Designing a minibinder against a lumazine-binding protein

A surface rich in glycine and alanine gives a binder few side chains to grip, and its exposed backbone groups must trade water for new partners when they are buried. That is the problem posed by this site on a lumazine-binding protein from Holophagaceae, where such residues lie among tryptophans, arginines and aliphatic side chains. All structures and outcomes here are predictions, with no affinity measurements behind them.

The target sequence, possibly one domain of the protein, is: MPRGESKYVGTIRGNLALSPGAGLALGPEDACRAIKRTVSAFTEAWYWGDEAALRATLHPDHLNRLLTLGDDKRPLGVQAALGAGIAPERRTASIRVLDLRPASASAVAELHGWVVHLHLAKASGAWRVVNALWETRPVQGA

The 64-residue starting binder is: SIEKLVKYVVKAEEKDIASLFLSKEYKSVMKSPKALKEFLSLLEEEQKKHPDSKVINQILEINQ

This is the structural model for those sequences.
């Protein structure tokens, strides 16, 4: 759906609406928005080749889990550079939160030429990417 | 210059892609729509001479 809202939001939202402090403590819409902010920062860092920004979105213990289909392990700096080959006007991202739990989540980012499958963890109040599985996808041209 | 960058791309191997995309020269071309059009046009001509170049083919594919 438009704006990348999770299709699962209605169920989680219903549960949290019964808590007196849920609106102040971050409801499912707020968590979904925070996750999308982290994933957006991840994809922007990828598109602009900003290794430091990319590392800032990652959980510190999981930096070596950036893989592509058909590729072995790839240093974070190399993977961070691949998006920079794409012209800025083609640097699109469509982000969906697939599953949301109190301290973990899964998401997908559909990028130009790539799909990245993400698991995130909430630690110390921040959502961080704990792994990313990269898959190439055809760029629609014909 | 754009021609210098094209020559680098023609000689580049797949392992050089990350260094190429992060280079000042490549980033400068990407920031200018006019330079980008010229760059891609020159790469299309080089593709005819180097049809098996993974680097040329990848740049053209991802920028279609």
């Amino acid at each position: 759906m438009p704006r990348g809202e999770s299709k699962y939001v209605g169920t989680i939202r219903g549960n949290l609406a019964l808590s007196p402090g849920a609106g102040l403590a971050l409801g499912p819409e707020d968590a979904c928005r925070a996750i999308k902010r982290t994933v957006s920062a991840f994809t922007e860092a990828w598109y602009w080749g900003d290794e430091a920004a990319l590392r800032a979105t990652l959980h510190p213990d999981h930096l070596n889990r950036l893989l592509t289909l058909g590729d072995d392990k790839r240093p974070l700096g190399v993977q961070a550079a691949l998006g920079a080959g794409i012209a800025p006007e083609r640097r699109t991202a469509s982000i969906r939160v697939l599953d949301l739990r109190p301290a973990s989540a899964s998401a997908v980012a559909e990028l130009h030429g790539w799909v990245v499958h993400l698991h995130l963890a909430k630690a110390s109040g921040a959502w961080r990417v704990v792994n990313a599985l990269w898959e190439t996808r055809p760029v629609q041209g014909a | 210059s754009i021609e210098k960058l094209v020559k680098y791309v023609v000689k580049a191997e797949e392992k050089d892609i990350a260094s190429l995309f992060l280079s000042k020269e490549y980033k400068s071309v990407m920031k200018s729509p006019k330079a980008l059009k010229e760059f891609l046009s020159l790469l299309e001509e080089e593709q005819k001479k180097h049809p098996d170049s993974k680097v040329i083919n990848q740049i053209l594919e991802i920028n279609q």

In the starting model, binder F21 rests on target L82, A84 and G85, and binder L22, Y26 and M30 meet target G49, G85 and A87, respectively. Binder I62 and N63 hydrogen-bond near the end of the chain. Each candidate carries replacements in the binder and is compared with the parent sequence, the best design so far.

Problem: What is the verdict on N63->M/Q64->S?

Solution: Very unfavourable, with much weaker predicted binding. Binder N63 hydrogen-bonds to the backbone of target G85 and A87, which methionine's side chain cannot do, while binder Q64 only grazes the target. The candidate has no reliable modelled placement. Losing the amide is a plausible cause, though the two replacements are not separated.

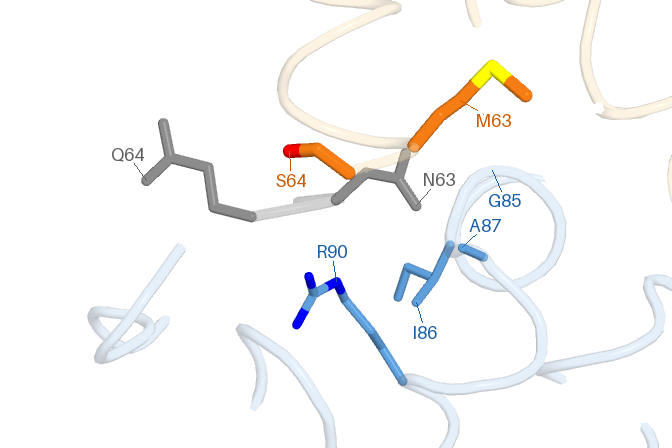
N63->M/Q64->S near target G85, A87 and R90, with old side chains gray, new ones orange and target residues blue. Here and below, any dashes link polar atoms that lie close in one sampled model; the description keeps to bonds found in a majority of the models.

Problem: Does the M30->F/I62->V variant lose affinity for the target?

Solution: Yes, predicted affinity falls sharply. In the parent, binder M30 lies against target A87, and binder I62 against target G85 and I86. One replacement introduces a rigid ring and the other removes a carbon. Either might spoil the fit, but the model is too uncertain to show which.

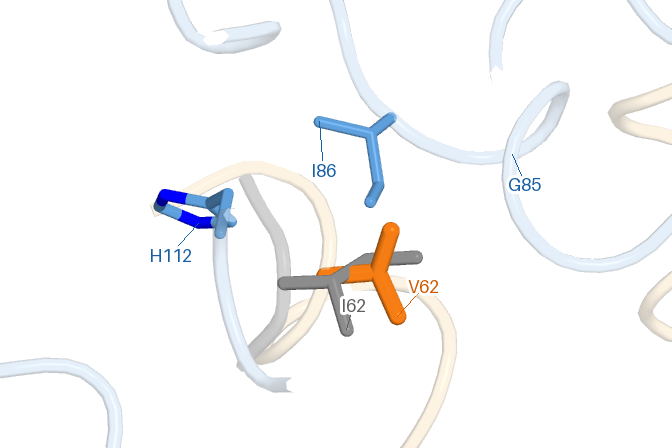
I62->V, overlaid on the parent's pose, near target G85, I86 and H112.

Problem: How does binding shift, if at all, with F21->K?

Solution: It is predicted to shift far downward, and no dependable pose emerges. Binder F21 covers target L82, A84 and G85, a patch with no charge to complement lysine. This single replacement suggests that the patch needs a nonpolar cover.

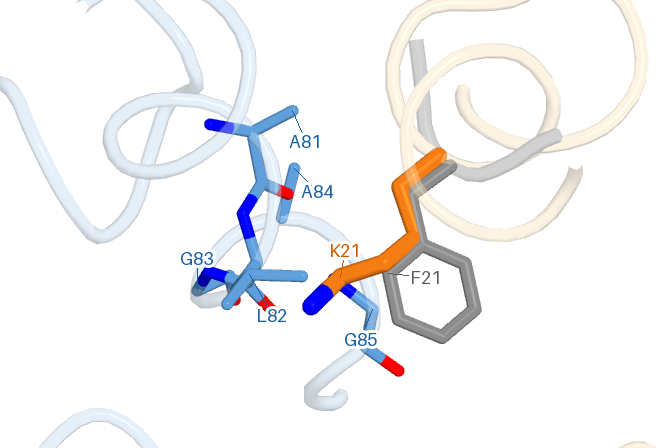
F21->K, overlaid on the parent's pose, near target L82, A84 and G85.

Problem: Is the E25->I/N63->H variant going to bind the target worse?

Solution: Yes, worse, according to the prediction. Binder position 25 makes no lasting contact with either side chain. Binder H63 keeps asparagine's hydrogen bonds to target G85, A87 and R90, and adds packing against R90. These contacts do not explain the decline.

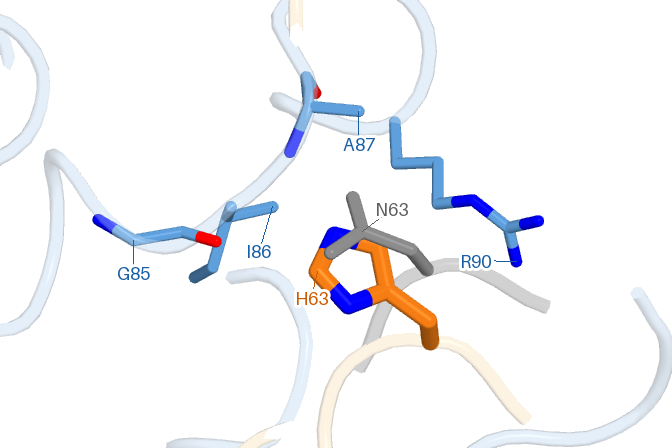
N63->H beside target G85, A87 and R90.

Problem: What is the verdict on D16->E/E61->Y?

Solution: Favourable: predicted binding improves. Neither original residue holds the target, nor does the new E16. Binder Y61, however, hydrogen-bonds to the backbone of target G113 and R137 and leans on target W114, while binder E14 gains contact with target V78. Tyrosine's ring and hydroxyl are the likelier source of the gain. Both replacements enter the parent sequence.

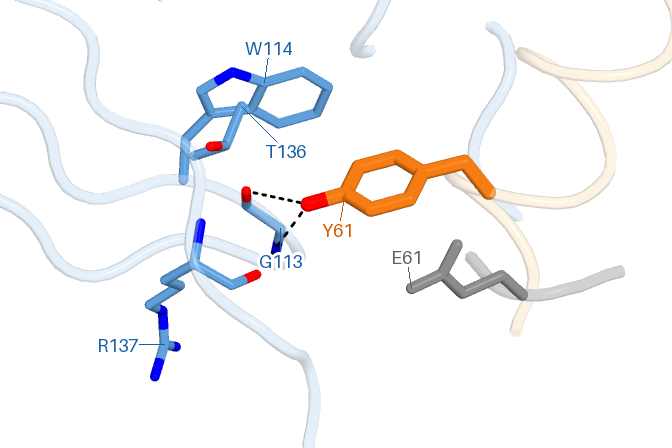
E61->Y among target G113, W114, T136 and R137.

Problem: Does the Y26->N/I62->F variant lose affinity?

Solution: Yes, a large loss is predicted, with no trustworthy pose. Binder Y26 covers target G85 and hydrogen-bonds to its backbone, and binder I62 fits against target G85, I86 and W114. Asparagine may be too short, or phenylalanine too bulky.

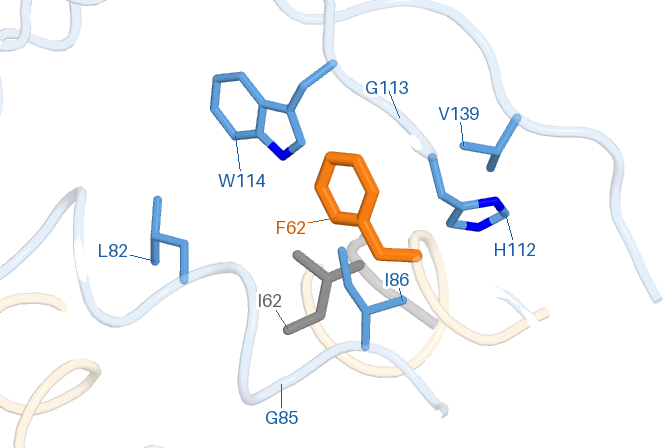
I62->F near target G85, I86, H112 and W114.

Problem: How does binding shift with L22->I/N63->P?

Solution: It shifts steeply downward in the prediction, and the binder's placement becomes uncertain. Binder L22 only brushes target W48, G49 and A84, whereas binder N63 hydrogen-bonds to target G85, A87 and R90. Proline lacks both a polar side chain and a backbone NH and can distort a helix, making it the likelier, though unproven, cause.

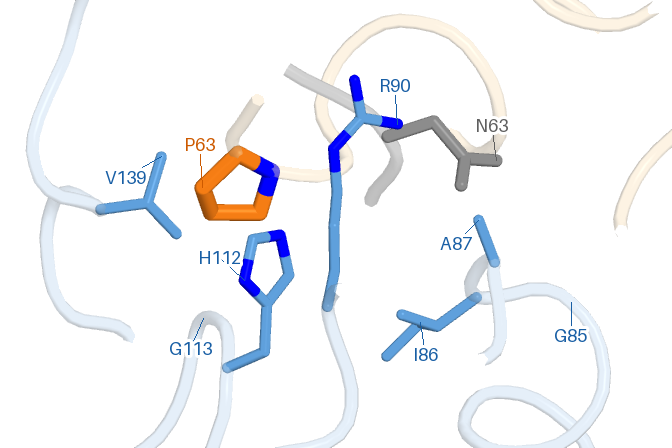
N63->P, overlaid on the parent's pose, near target G85, A87 and R90.

Problem: Is the L36->Y/Q58->Y variant going to bind worse?

Solution: No, it is predicted to bind better. Binder position 36 stays peripheral. Where binder Q58 simply rested on target L82, Y58 packs against L82 and W114 and hydrogen-bonds to both, using the backbone of L82. Binder E14 and K54 gain salt bridges to target R74 and D72, and binder I17 reaches L82. These gains apparently outweigh the loss of binder Y61 and I62 packing on W114 and of binder N63's bond to target G85. Both replacements are carried forward.

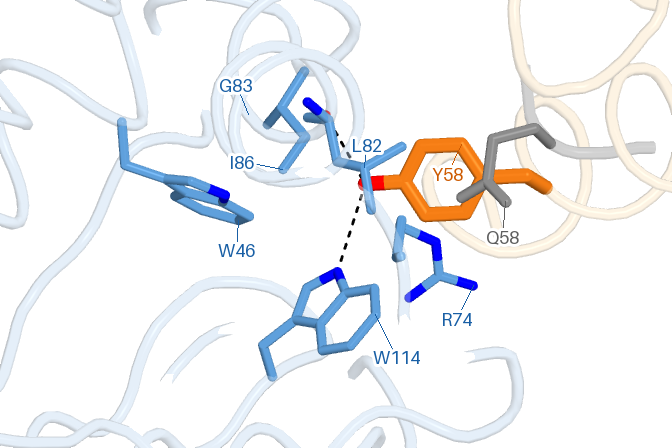
Q58->Y near target W46, L82, I86 and W114.

Problem: What is the verdict on Y26->E?

Solution: Strongly unfavourable, with far weaker predicted binding and no reliable pose. Binder Y26 only skims target G85 in this parent, so its contacts hardly explain so large an effect. The ring may shelter the target backbone or support the binder's own fold, roles that glutamate, like asparagine earlier, would fill poorly.

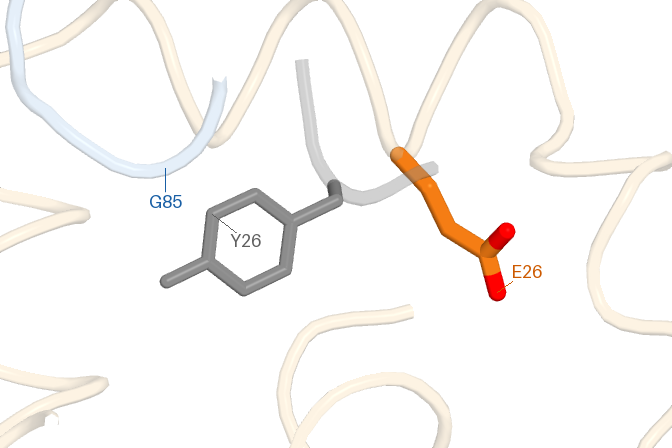
Y26->E, overlaid on the parent's pose, beside target G85.

Problem: Does the E16->D variant lose affinity?

Solution: No, it gains predicted affinity. Neither acid touches the target steadily, so the effect is presumably indirect; neighbouring binder I17 gains packing on target A81. This return to the starting residue also suggests that Y61 drove the earlier paired gain. The parent sequence now carries D16.

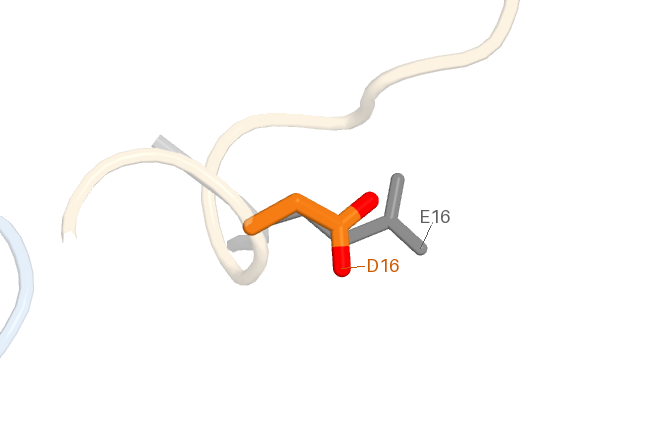
E16->D, with no target residue close enough to be drawn.

Problem: How does binding shift with E14->I/A18->L?

Solution: The computed shift is far downward. Isoleucine removes binder E14's salt bridge to target R74. Binder A18 lightly touches target G77 and A81, whereas L18 reaches target E51, and binder I17 loses its contact with A81. Both the lost charge and the added bulk could contribute.

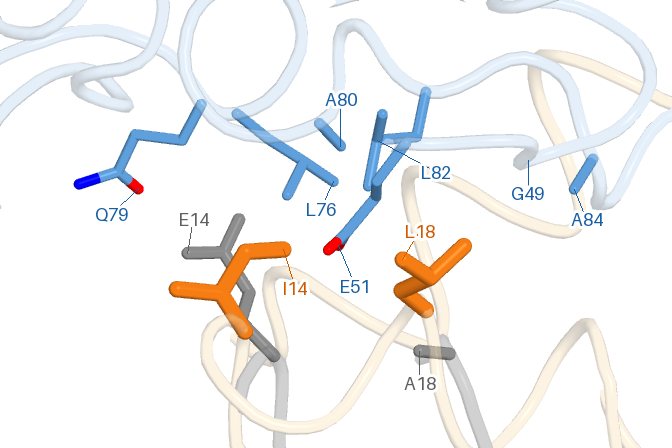
E14->I/A18->L near target G49, E51, L76 and A80.

Problem: Is the A18->F variant going to bind worse?

Solution: Yes, it is expected to bind much worse. Binder F18 packs on target A81, which alanine only grazed, but binder F21 loses its packing on target L82, as does binder Y61 on target G113. Together with the leucine result, this suggests that a large side chain here wedges the surfaces apart.

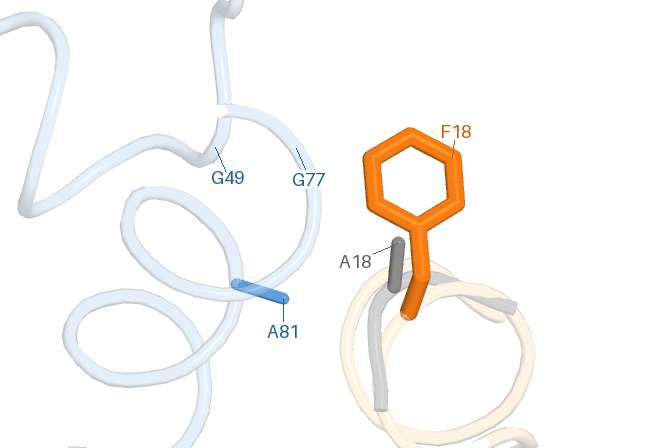
A18->F facing target G49, G77 and A81.

Problem: What is the verdict on I17->Y?

Solution: Neutral, with predicted binding about unchanged. Binder I17 packs on target A81 and L82, and Y17 on V78 and L82. Binder I62 and N63 gain contacts, while binder Y61 lets go of target G113 and T136. The changes seem to cancel, and the parent keeps I17.

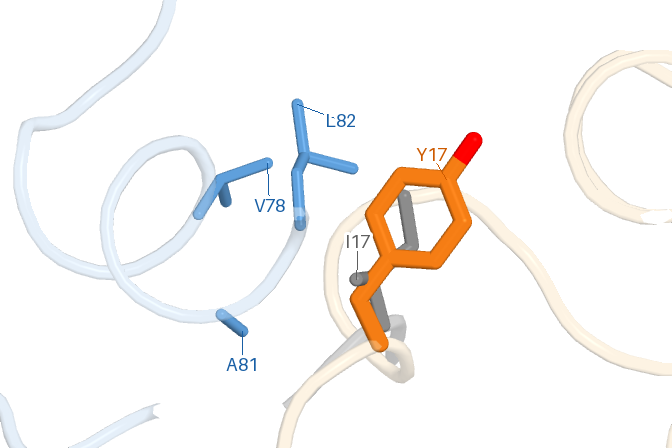
I17->Y against target V78, A81 and L82.

Problem: Does the L22->P variant lose affinity?

Solution: No, predicted affinity is roughly preserved. Binder P22 settles on target G49 and A81, where leucine had only a glancing contact with the surface. Binder K27 and Y36 gain hydrogen bonds to target W48 and R90, but binder Y61 loses target G113 and T136. With no net benefit, L22 stays.

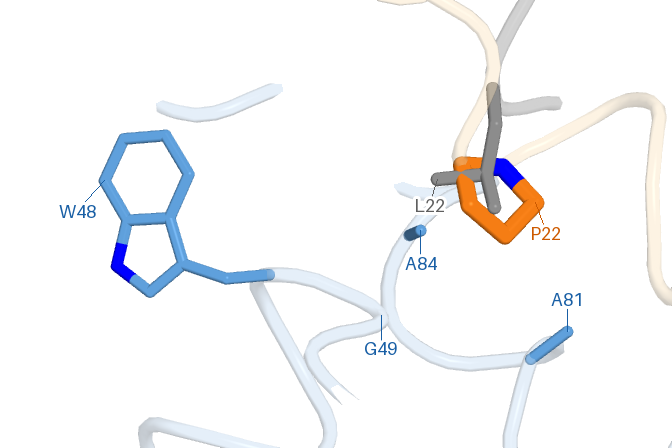
L22->P near target W48, G49, A81 and A84.

Problem: How does binding shift with I62->K/N63->Y?

Solution: It drops greatly in the prediction, and the binder changes position. Binder K62 gives up isoleucine's packing on target G85 and I86 and its backbone hydrogen bond to target H112. Binder N63 only grazes target R90 in this parent; Y63 lies on target W114 and T136 instead. That new packing apparently cannot make up for the lost anchor.

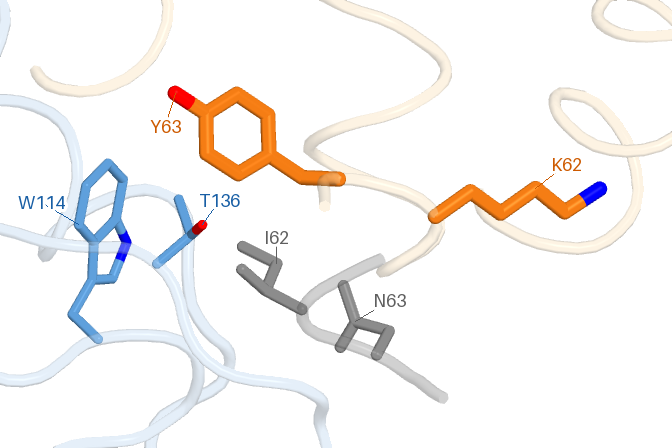
I62->K/N63->Y near target W114 and T136, with the parent overlaid on the candidate's pose.

Problem: Is the Y58->H variant going to bind worse?

Solution: Yes, far worse in the model. Binder Y58 packs on and hydrogen-bonds to target L82 and W114, but H58 scarcely reaches L82. Binder I17's packing and Y61's bond to target G113 also disappear, although binder Y36 gains contacts. Histidine, like the original glutamine, seems to lack the ring surface and reach that tyrosine supplies.

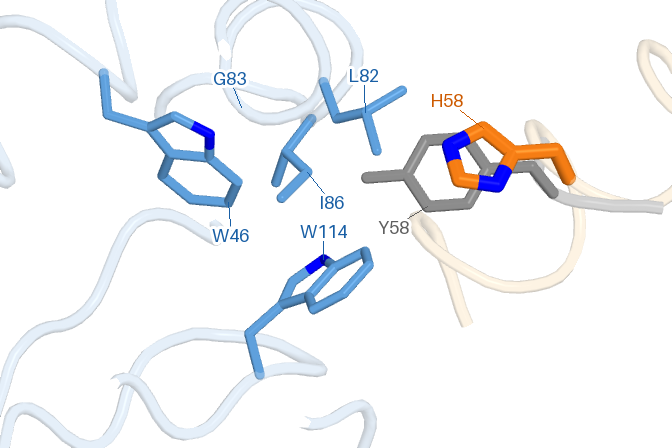
Y58->H near target W46, L82, I86 and W114.

Problem: What is the verdict on K15->Q/Q64->W?

Solution: Very unfavourable, with much weaker computed binding. Binder position 15 loses a faint contact with target V78, and binder W64 packs on target V139, which glutamine only brushed. These modest changes do not account for the size of the loss.

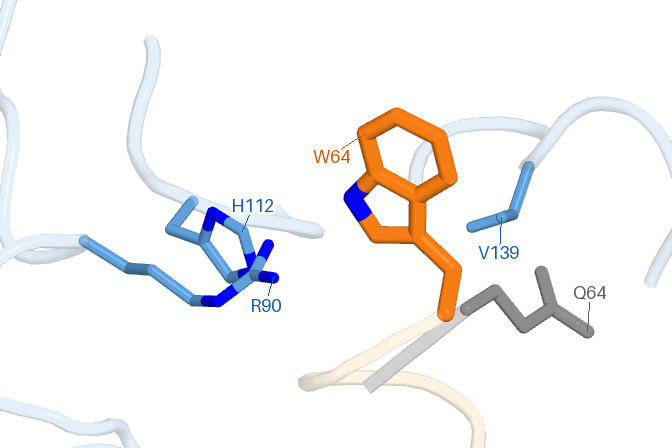
Q64->W near target R90, H112 and V139.

Problem: Does the I17->R/L22->F variant lose affinity?

Solution: Yes, much of the predicted affinity is lost. Binder R17 keeps isoleucine's contact with target L82 but leaves A81 and brings a positive charge close to target R74. Binder F22 packs more fully than leucine, on target G49, A81 and A84, yet binder F21 loses L82 and binder Y61 loses target G113. Repulsion, crowding or both may be responsible.

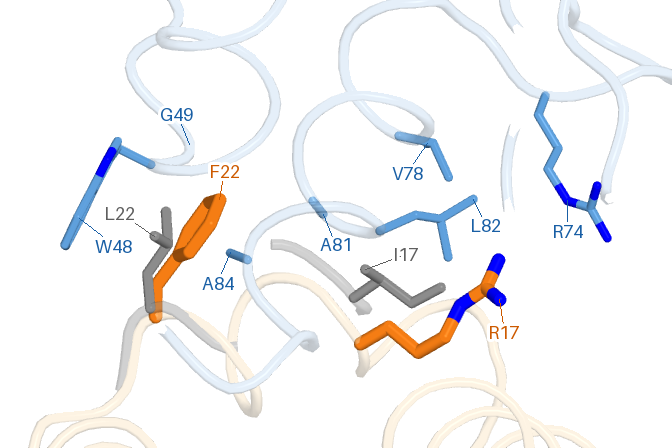
I17->R/L22->F near target G49, R74, A81, L82 and A84.

The best design overall is the parent sequence produced by E16->D. It differs from the start by L36->Y/Q58->Y/E61->Y, has a confidently modelled interface, and is predicted to bind far better.

Its sequence is: SIEKLVKYVVKAEEKDIASLFLSKEYKSVMKSPKAYKEFLSLLEEEQKKHPDSKVINYILYINQ

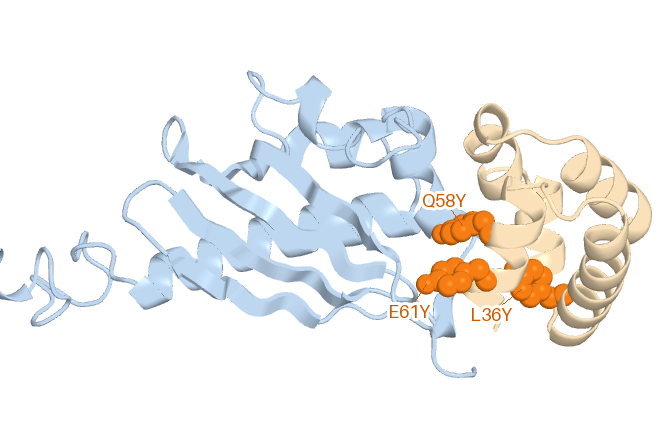
The final complex, with the target pale blue, the binder pale orange and side chains that differ from the start as orange spheres.

For this target, the predictions favour covering small residues with nonpolar surface while supplying hydrogen bonds to exposed backbone. Binder F21 covers target L82, A84 and G85, and binder Y26 packs on and hydrogen-bonds to G85. Binder Y58 bridges target L82 and W114, while binder Y61 bonds to the backbone of target G113 and R137. Single replacements support the aromatic residues at 21, 26 and 58 directly.

Around these, the models favour an acid at binder position 14 for target R74, an uncharged packing residue at 17, and a small one at 18. Binder M30 on target A87 and P88, I62 on target G85 and I86, and N63 are worth keeping, although they, like E14, are changed only in pairs. The predictions argue against charge at binder positions 21 and 26, a shorter ring at 58, bulk at 18 and, less certainly, positive charge near target R74. A new contact is of little use if making it dislodges the existing ones.